# Fitting a nanobody to a response regulator

The surface this nanobody covers is mostly helical, with greasy side chains set beside acidic ones and a proline-containing stretch alongside. It belongs to a Hyphomicrobiales response regulator, from a family that pairs a CheY-like receiver domain with a winged-helix DNA-binding domain. All structures and outcomes here are computed, so every statement about binding is a prediction with no experiment behind it.

Target sequence: MNTMPLNGLHVLVLEDEFLIAMDVEDLCREQGAASVSIVRNFNDLRAFADVRIDAAVLDVMLSGTPTFDFAKELREQNVPFVFATGHADDAQMFSEFSGVEVVGKPFAGPDLIRALEAAIASSRDIRLHSSP

Starting nanobody: QVQLVESGGGLVQAGDSLTLSCAASGRLDSRYIVGWFRQHPGKEREFVASINWRDGRTYYADSVKGRFTISRDDVKNMVYLQMNSLKPEDTAVYYCAALRRASSYSYEPPSYYWGQGTQVTVSS

The predicted pose of the binder on its target:
């Protein structure tokens, strides 16, 4: 039995443009996500302290605050994530995030889903090689 | 291609109600998310409310929750914003916007469509 790429996963979306966030939500749900949590500013992020997060989609800026520090926290916790941003061609901006998927806005749905799949696959490989 | 035309703006007093309408000239189907944004003088456009055409889900900015209601009429191809308990802070140009969503099965990127805007002025 084939499973959808995001089957059963809890996805976090950091995006302050609500229509774009809803678009990402629908894409993830089409591919099996169990839940999608939309966060439009960091003040709201505490509401998700008890929520399981299996993968994340991050814009570079969230209501005027860069998301890079949060991305580093996700990396430390081995939570897969992708950037979805209008700055995808700016290599300097992502220099600290070698190997992280960056998807340009406007994106085609398959491109975002493929980026998430790649991020998830990479996180699983790290777990297999580094977990006791 | 979708064209959007807003109407219903005007000058009202604080505490009044006002309903904005957005007429779409192209077919709105399950791929669309339609919403309202507003732009205060000298500031960037900010989100107000949206409705997902597929399932009717709605979202609201915190500043308008409980006061504003977004709704739709599928037959007339219309979207409405009912604004109650208006405040001077609600003074802005209100824009109707539509997003034709990306699909996980199509390489066509999402498209955005904007109306020309309608002025709402709330005097104290």
């Amino acid at each position: 039995m084939n499973t959808m790429p995001l089957n059963g996963l809890h996805v976090l979306v950091l995006e302050d443009e609500f229509l774009i966030a809803m678009d990402v939500e629908d894409l993830c749900r089409e591919q099996g996500a169990a839940s999608v949590s939309i966060v439009r500013n960091f003040n709201d992020l505490r509401a998700f302290a008890d929520v399981r997060i299996d993968a994340a989609v991050l814009d570079v800026m969230l209501s005027g605050t860069p998301t890079f520090d949060f991305a580093k926290e996700l990396r430390e916790q081995n939570v897969p994530f992708v950037f979805a941003t209008g700055h995808a061609d700016d290599a300097q901006m992502f220099s600290e995030f070698s190997g992280v998927e960056v998807v340009g806005k406007p994106f085609a749905g398959p491109d975002l889903i493929r980026a998430l799949e790649a991020a998830i696959a990479s996180s699983r490989d790290i777990r297999l090689h580094s977990s006791p | 291609q979708v064209q959007l035309v807003e109407s219903g703006g005007g000058l009202v007093q604080a505490g009044d109600s006002l309903t904005l309408s957005c007429a779409a000239s192209g077919r709105l189907d399950s791929r669309y998310i339609v919403g309202w944004f507003r732009q205060h003088p000298g500031k960037e456009r900010e989100f107000v409310a949206s409705i997902n055409w597929r399932d009717g889900r709605t979202y609201y900015a915190d500043s308008v929750k409980g006061r504003f209601t977004i709704s739709r009429d599928d037959v007339k191809n219309m979207v409405y914003l009912q604004m109650n308990s208006l405040k001077p802070e609600d003074t802005a140009v209100y824009y109707c916007a539509a997003l034709r969503r990306a699909s996980s099965y199509s390489y066509e990127p999402p498209s955005y469509y904007w109306g020309q805007g309608t002025q709402v002025t709330v005097s104290s």

Numbering runs sequentially along each chain, with no antibody scheme. At the start, the binder's framework, CDR1 and CDR2 cover target F18, L19 and M22. CDR2 also meets target E25 and D26, while CDR3 runs past D23, L27, E30 and Q31 to A108 and P110. Every change is made in the binder, and each mutant is built on and compared with the best design so far.

## Y105E + Y107R

What happens when two CDR3 tyrosines become charged residues?

Result: The modelled interaction gets weaker. Binder Y105 hydrogen-bonds to target Q31, whereas glutamate finds no lasting partner. Binder R107 forms a salt bridge with target D111, but gives up the tyrosine's contacts with A108 and P110 and faces the positive R114, formerly a hydrogen-bond partner. Binder A102 also leaves target L27. Either change could be responsible, and neither is kept.

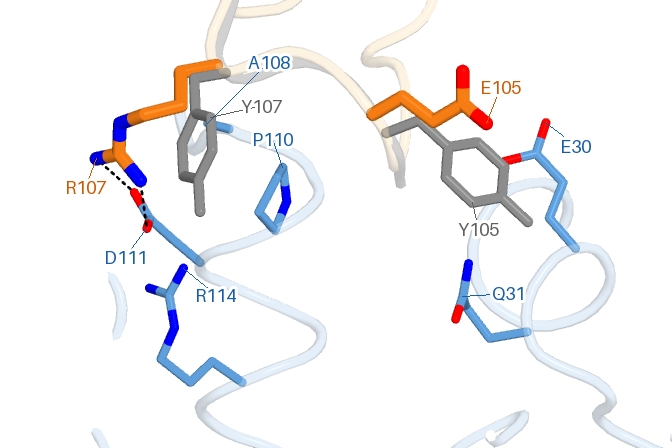
Y105E + Y107R near target E30, Q31, A108, P110, D111 and R114, with old side chains gray, new ones orange and target residues blue. In every panel, a dashed line is a polar contact in that particular model; the text follows the consensus of the predictions, so the two can differ.

## G56D + P109L

How does an aspartate in CDR2 fare alongside a leucine in CDR3?

Result: The calculation favors the pair, and both changes carry forward. Binder P109 only grazes target P106 and F107, while the longer leucine rests against both and reaches A108. Position 56 has no stable contact before or after. A better hydrophobic fit is the likely explanation, though the leucine is not tested alone.

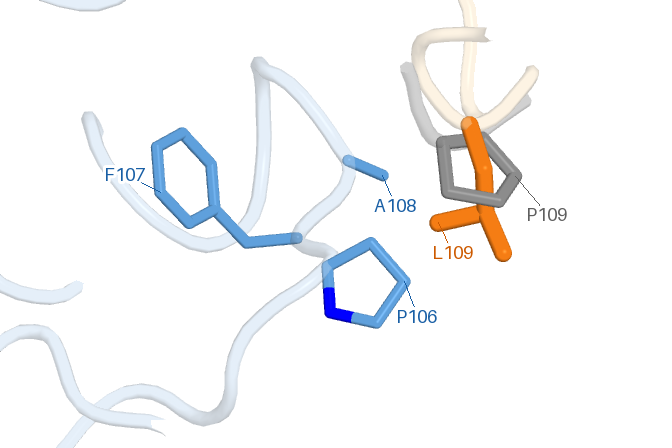
P109L beside target P106, F107 and A108.

## A97G + Y107I

What follows from making two CDR3 side chains smaller?

Result: This mutant is disfavored by the calculation and set aside. Glycine loses binder A97's light touch on target L19. Isoleucine merely brushes target A108, where the tyrosine lay against both A108 and P110, and binder S50 separates from target M22. Thinner coverage of nonpolar surface plausibly accounts for the decline.

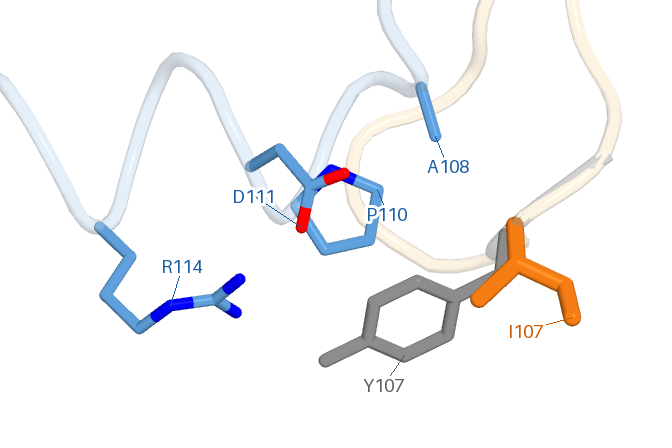
Y107I with target A108, P110, D111 and R114.

## W53L

Does it matter whether this CDR2 position holds tryptophan or leucine?

Result: The modelled interaction gets stronger, and W53L joins the best design so far. Neither side chain holds a contact with the target, so local contacts do not explain the gain. Elsewhere, binder F37 and Y112 now meet target E17, with Y112 forming a hydrogen bond. The change may alter how the nanobody seats itself.

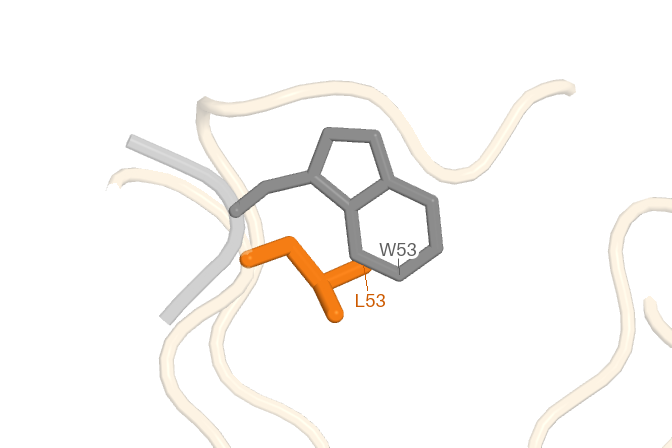
W53L, with no target residue near enough to be drawn.

## P110K

What does a lysine do in place of this CDR3 proline?

Result: The modelled interaction becomes much weaker, so the proline stays. Binder K110 reaches target F107 and makes a salt bridge with D23, but abandons the proline's contact with P106. Binder A102 and Y107 also lose target L27 and A108, respectively. Proline restricts the backbone and may hold CDR3 in a shape worth more than the new charge pair.

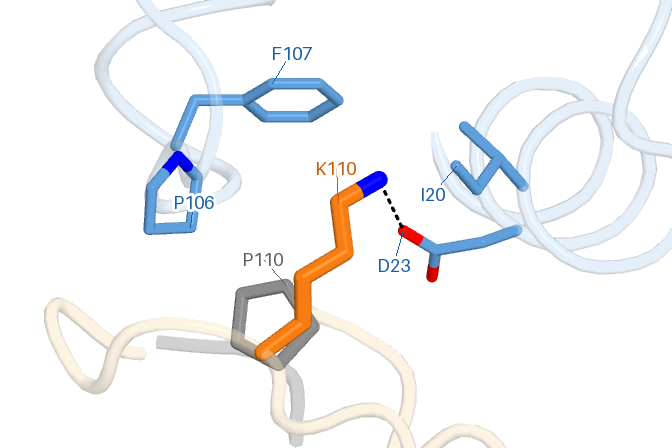
P110K among target I20, D23, P106 and F107.

## G35L + Y112F

How does the design respond to a side chain added in CDR1 and a hydroxyl removed in CDR3?

Result: The calculation strongly disfavors this pair, and it is dropped. Binder L35 presses against target L19 and M22, where glycine only skimmed L19. Binder F112 keeps L19 but loses the tyrosine's contact with I20 and its hydrogen bond to E17. Binder L99 also comes off target L19. Crowding by the leucine, the missing hydroxyl or both could be at fault.

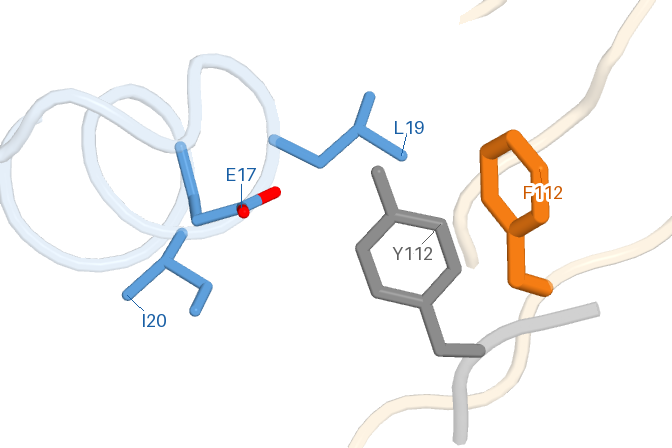
Y112F next to target E17, L19 and I20.

## R57S + R101H

What if a CDR2 arginine becomes serine and a CDR3 arginine becomes histidine?

Result: A weaker modelled interaction leaves the best design so far unchanged. Serine escapes binder R57's proximity to the positive target R29, but forfeits its salt bridge with E25. Binder H101 stays against target D23 and D26 and hydrogen-bonds to D23, yet lacks the arginine's salt bridges to D26 and E30. Shorter, largely neutral side chains probably suit this acidic surface less well.

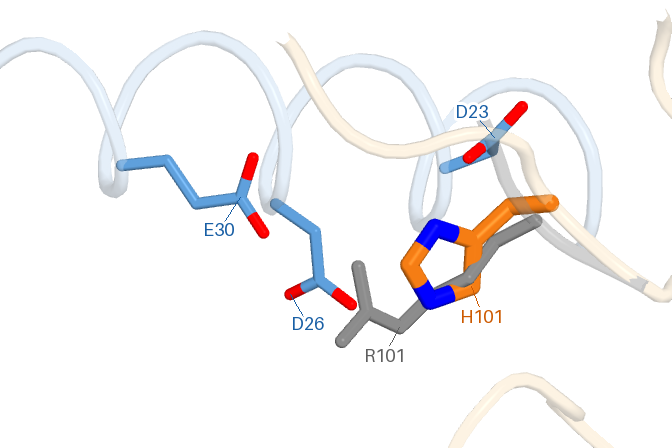
R101H facing target D23, D26 and E30.

## R57Q + Y112H

How do glutamine in CDR2 and histidine in CDR3 compare with the residues they replace?

Result: They are disfavored by the calculation and are not retained. Binder Q57 trades the salt bridge with target E25 for faint contact with M22 and E25. Binder H112 keeps target I20 but loses L19 and the hydrogen bond to E17. Tyrosine seems better able to span this mixed patch, although the change at 57 may share the blame.

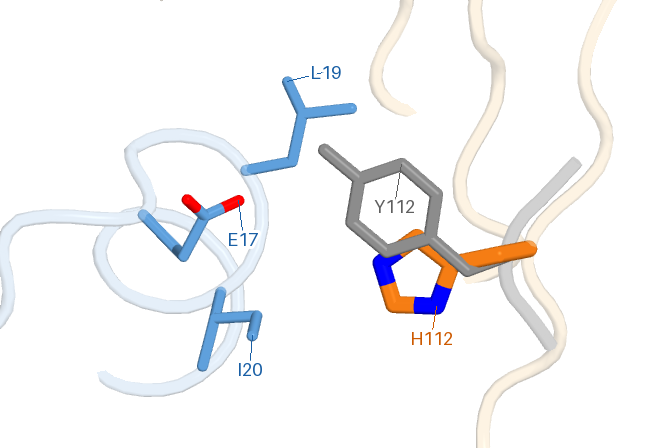
Y112H alongside target E17, L19 and I20.

## D55S + Y107R

What happens when the CDR3 arginine at 107 is paired with a serine in CDR2?

Result: The modelled interaction stays about the same, so neither change is adopted. Binder R107 again exchanges the tyrosine's contacts for a salt bridge with target D111, while sitting near the positive R114. Position 55 engages nothing steadily in either form. Binder R54 gains a salt bridge to target E30 and binder F37 loses target E17, so gains and losses may cancel.

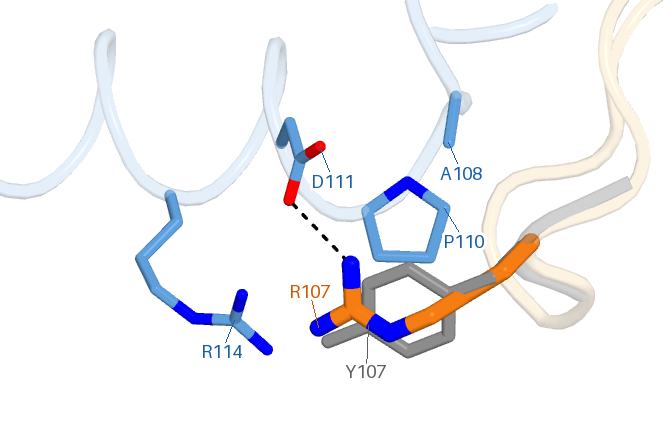
Y107R near target A108, P110, D111 and R114.

## S103L + Y107R

And what if that arginine is paired with a leucine in its own loop?

Result: This combination is favored by the calculation and becomes the best design so far. Binder R107 gives up the tyrosine's contacts and bridges to target D111, now without a close approach to R114. Like the serine, binder L103 only brushes target L27, G109 and P110. Binder I33 gains target D23, while binder Y105 loses its hydrogen bond to target Q31. The leucine may help position the loop, but its contacts do not show how, and the credit belongs to the pair.

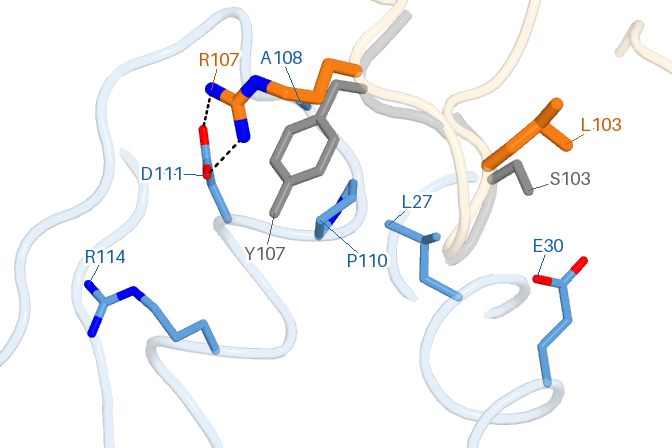
S103L + Y107R with target L27, E30, A108, P110, D111 and R114.

## L103Y + S104W

What is the effect of two adjacent aromatic residues in CDR3?

Result: The modelled interaction weakens, and both changes are discarded. Binder Y103 makes the same glancing contacts as leucine. Binder W104 lies against target E30 and Q31 but loses the serine's hydrogen bonds to them. Bulk appears to be a poor substitute for hydrogen bonding at this polar spot.

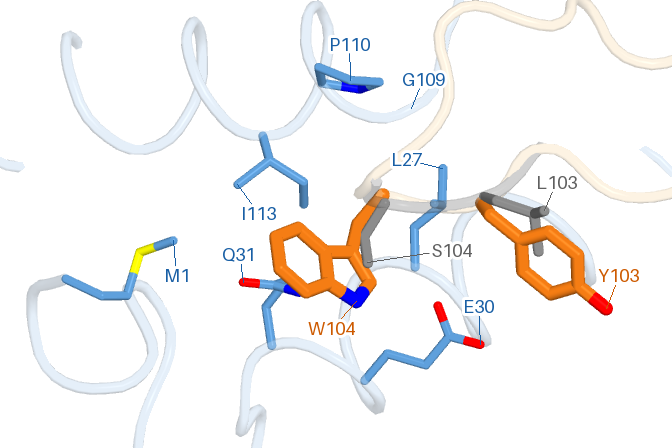
L103Y + S104W near target M1, L27, E30, Q31, G109, P110 and I113.

## R57Y + A102E

How does a tyrosine in CDR2 fare together with a glutamate in CDR3?

Result: The pair is heavily disfavored by the calculation and goes no further. Binder Y57 rests on target E25 and R29, removing the arginine's like-charge encounter with R29. Binder E102, however, loses the alanine's backbone hydrogen bond to target D23 and its contact with L27. Binder Y59's hydrogen bond to target E25 also disappears. A larger, negative side chain beside the acidic helix is a plausible cause, though it is not isolated.

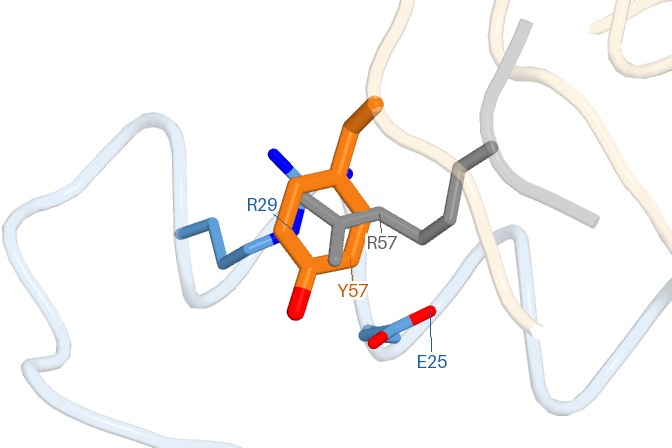
R57Y beside target E25 and R29.

## R54H

What does histidine do in place of this CDR2 arginine?

Result: The calculation finds little difference, and R54 is retained. Its salt bridge with target D26 vanishes, and histidine makes no lasting contact instead. That bridge seems dispensable, perhaps because binder N52 and R101 also engage D26.

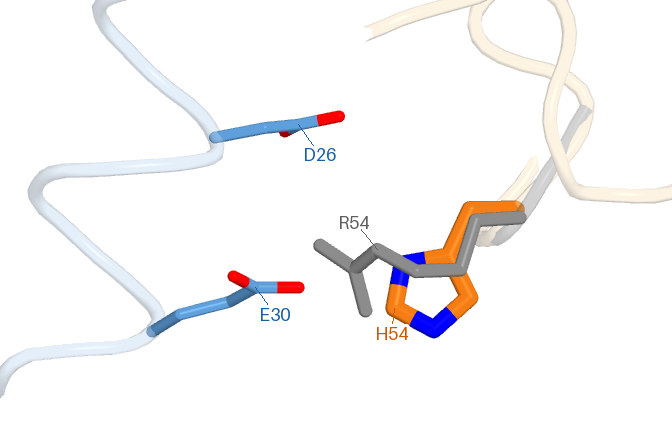
R54H with target D26 and E30.

## R101N + L103M

What follows from placing asparagine and methionine in CDR3?

Result: The modelled interaction gets far weaker, so this mutant is left behind. Binder N101 loses the salt bridges to target D26 and E30. Both new residues merely graze target D23, with M103 leaving the leucine's spot near L27. Binder A102 loses its hold on target D23 and L27 too. A new salt bridge from binder R57 to target D26 does not compensate, suggesting that this stretch of CDR3 is an anchor.

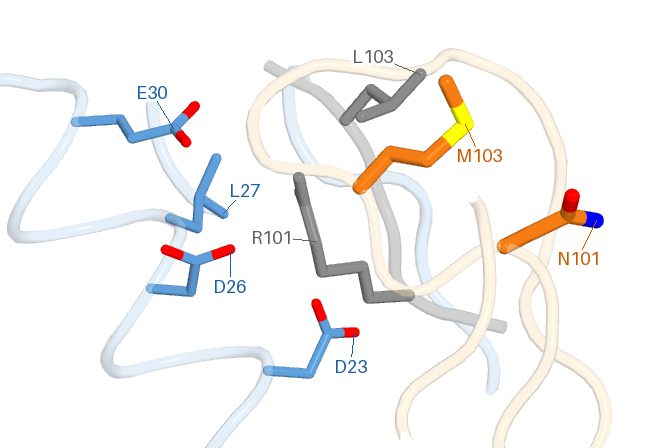
R101N + L103M near target D23, D26, L27 and E30.

## S104H

How does histidine compare with serine at this CDR3 position?

Result: The modelled interaction is essentially unchanged, and the serine stays. Binder H104 loses the hydrogen bond to target E30 but keeps the one to Q31 and leans against that residue. Binder R54 picks up a salt bridge with target E30, which may offset the loss.

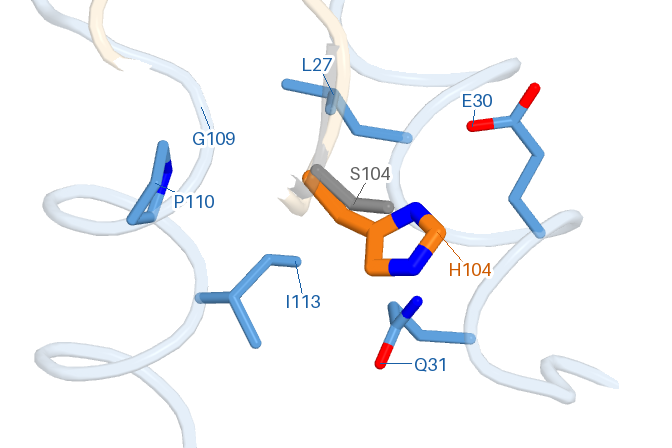
S104H among target L27, E30, Q31, G109, P110 and I113.

## The resulting design

The best design overall carries W53L + G56D + S103L + Y107R + P109L. Its modelled interaction is much stronger than the starting nanobody's, and its interface is predicted with confidence.

Final sequence: QVQLVESGGGLVQAGDSLTLSCAASGRLDSRYIVGWFRQHPGKEREFVASINLRDDRTYYADSVKGRFTISRDDVKNMVYLQMNSLKPEDTAVYYCAALRRALSYSRELPSYYWGQGTQVTVSS

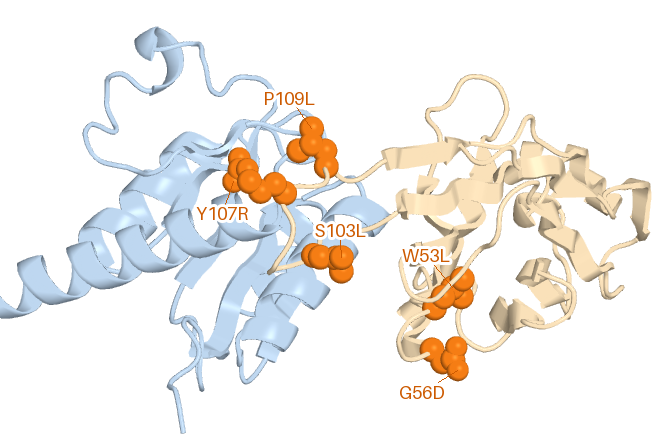
The whole final complex, with the target pale blue, the binder pale orange and side chains that differ from the start as orange spheres.

## What this target wants from a binder

The predictions favor nonpolar coverage of target F18, L19 and M22, supplied by binder I33, F37, F47, Y59 and L99. Target P106, F107 and A108 suit binder L109, with P110 beside it. Binder Y112 offers both a ring for target L19 and I20 and a hydroxyl for E17.

Along the acidic helix, the predictions favor binder R101 reaching target D26 and E30, a small A102 against D23 and L27, and a hydrogen-bonding serine or histidine at 104. Binder R107 pairs with target D111, but is favored only in the mutant that also has L103. Away from direct contact, leucine is preferred to tryptophan at binder position 53, while R54 appears replaceable.

The calculation argues against lysine at binder position 110. More tentatively, since these changes come in pairs, it disfavors bulk at 35, acid at 102, large aromatics at 103 and 104, and replacing R57, R101 or Y112. A new salt bridge is no guarantee of stronger predicted binding, especially when it comes with the loss of CDR3's existing contacts.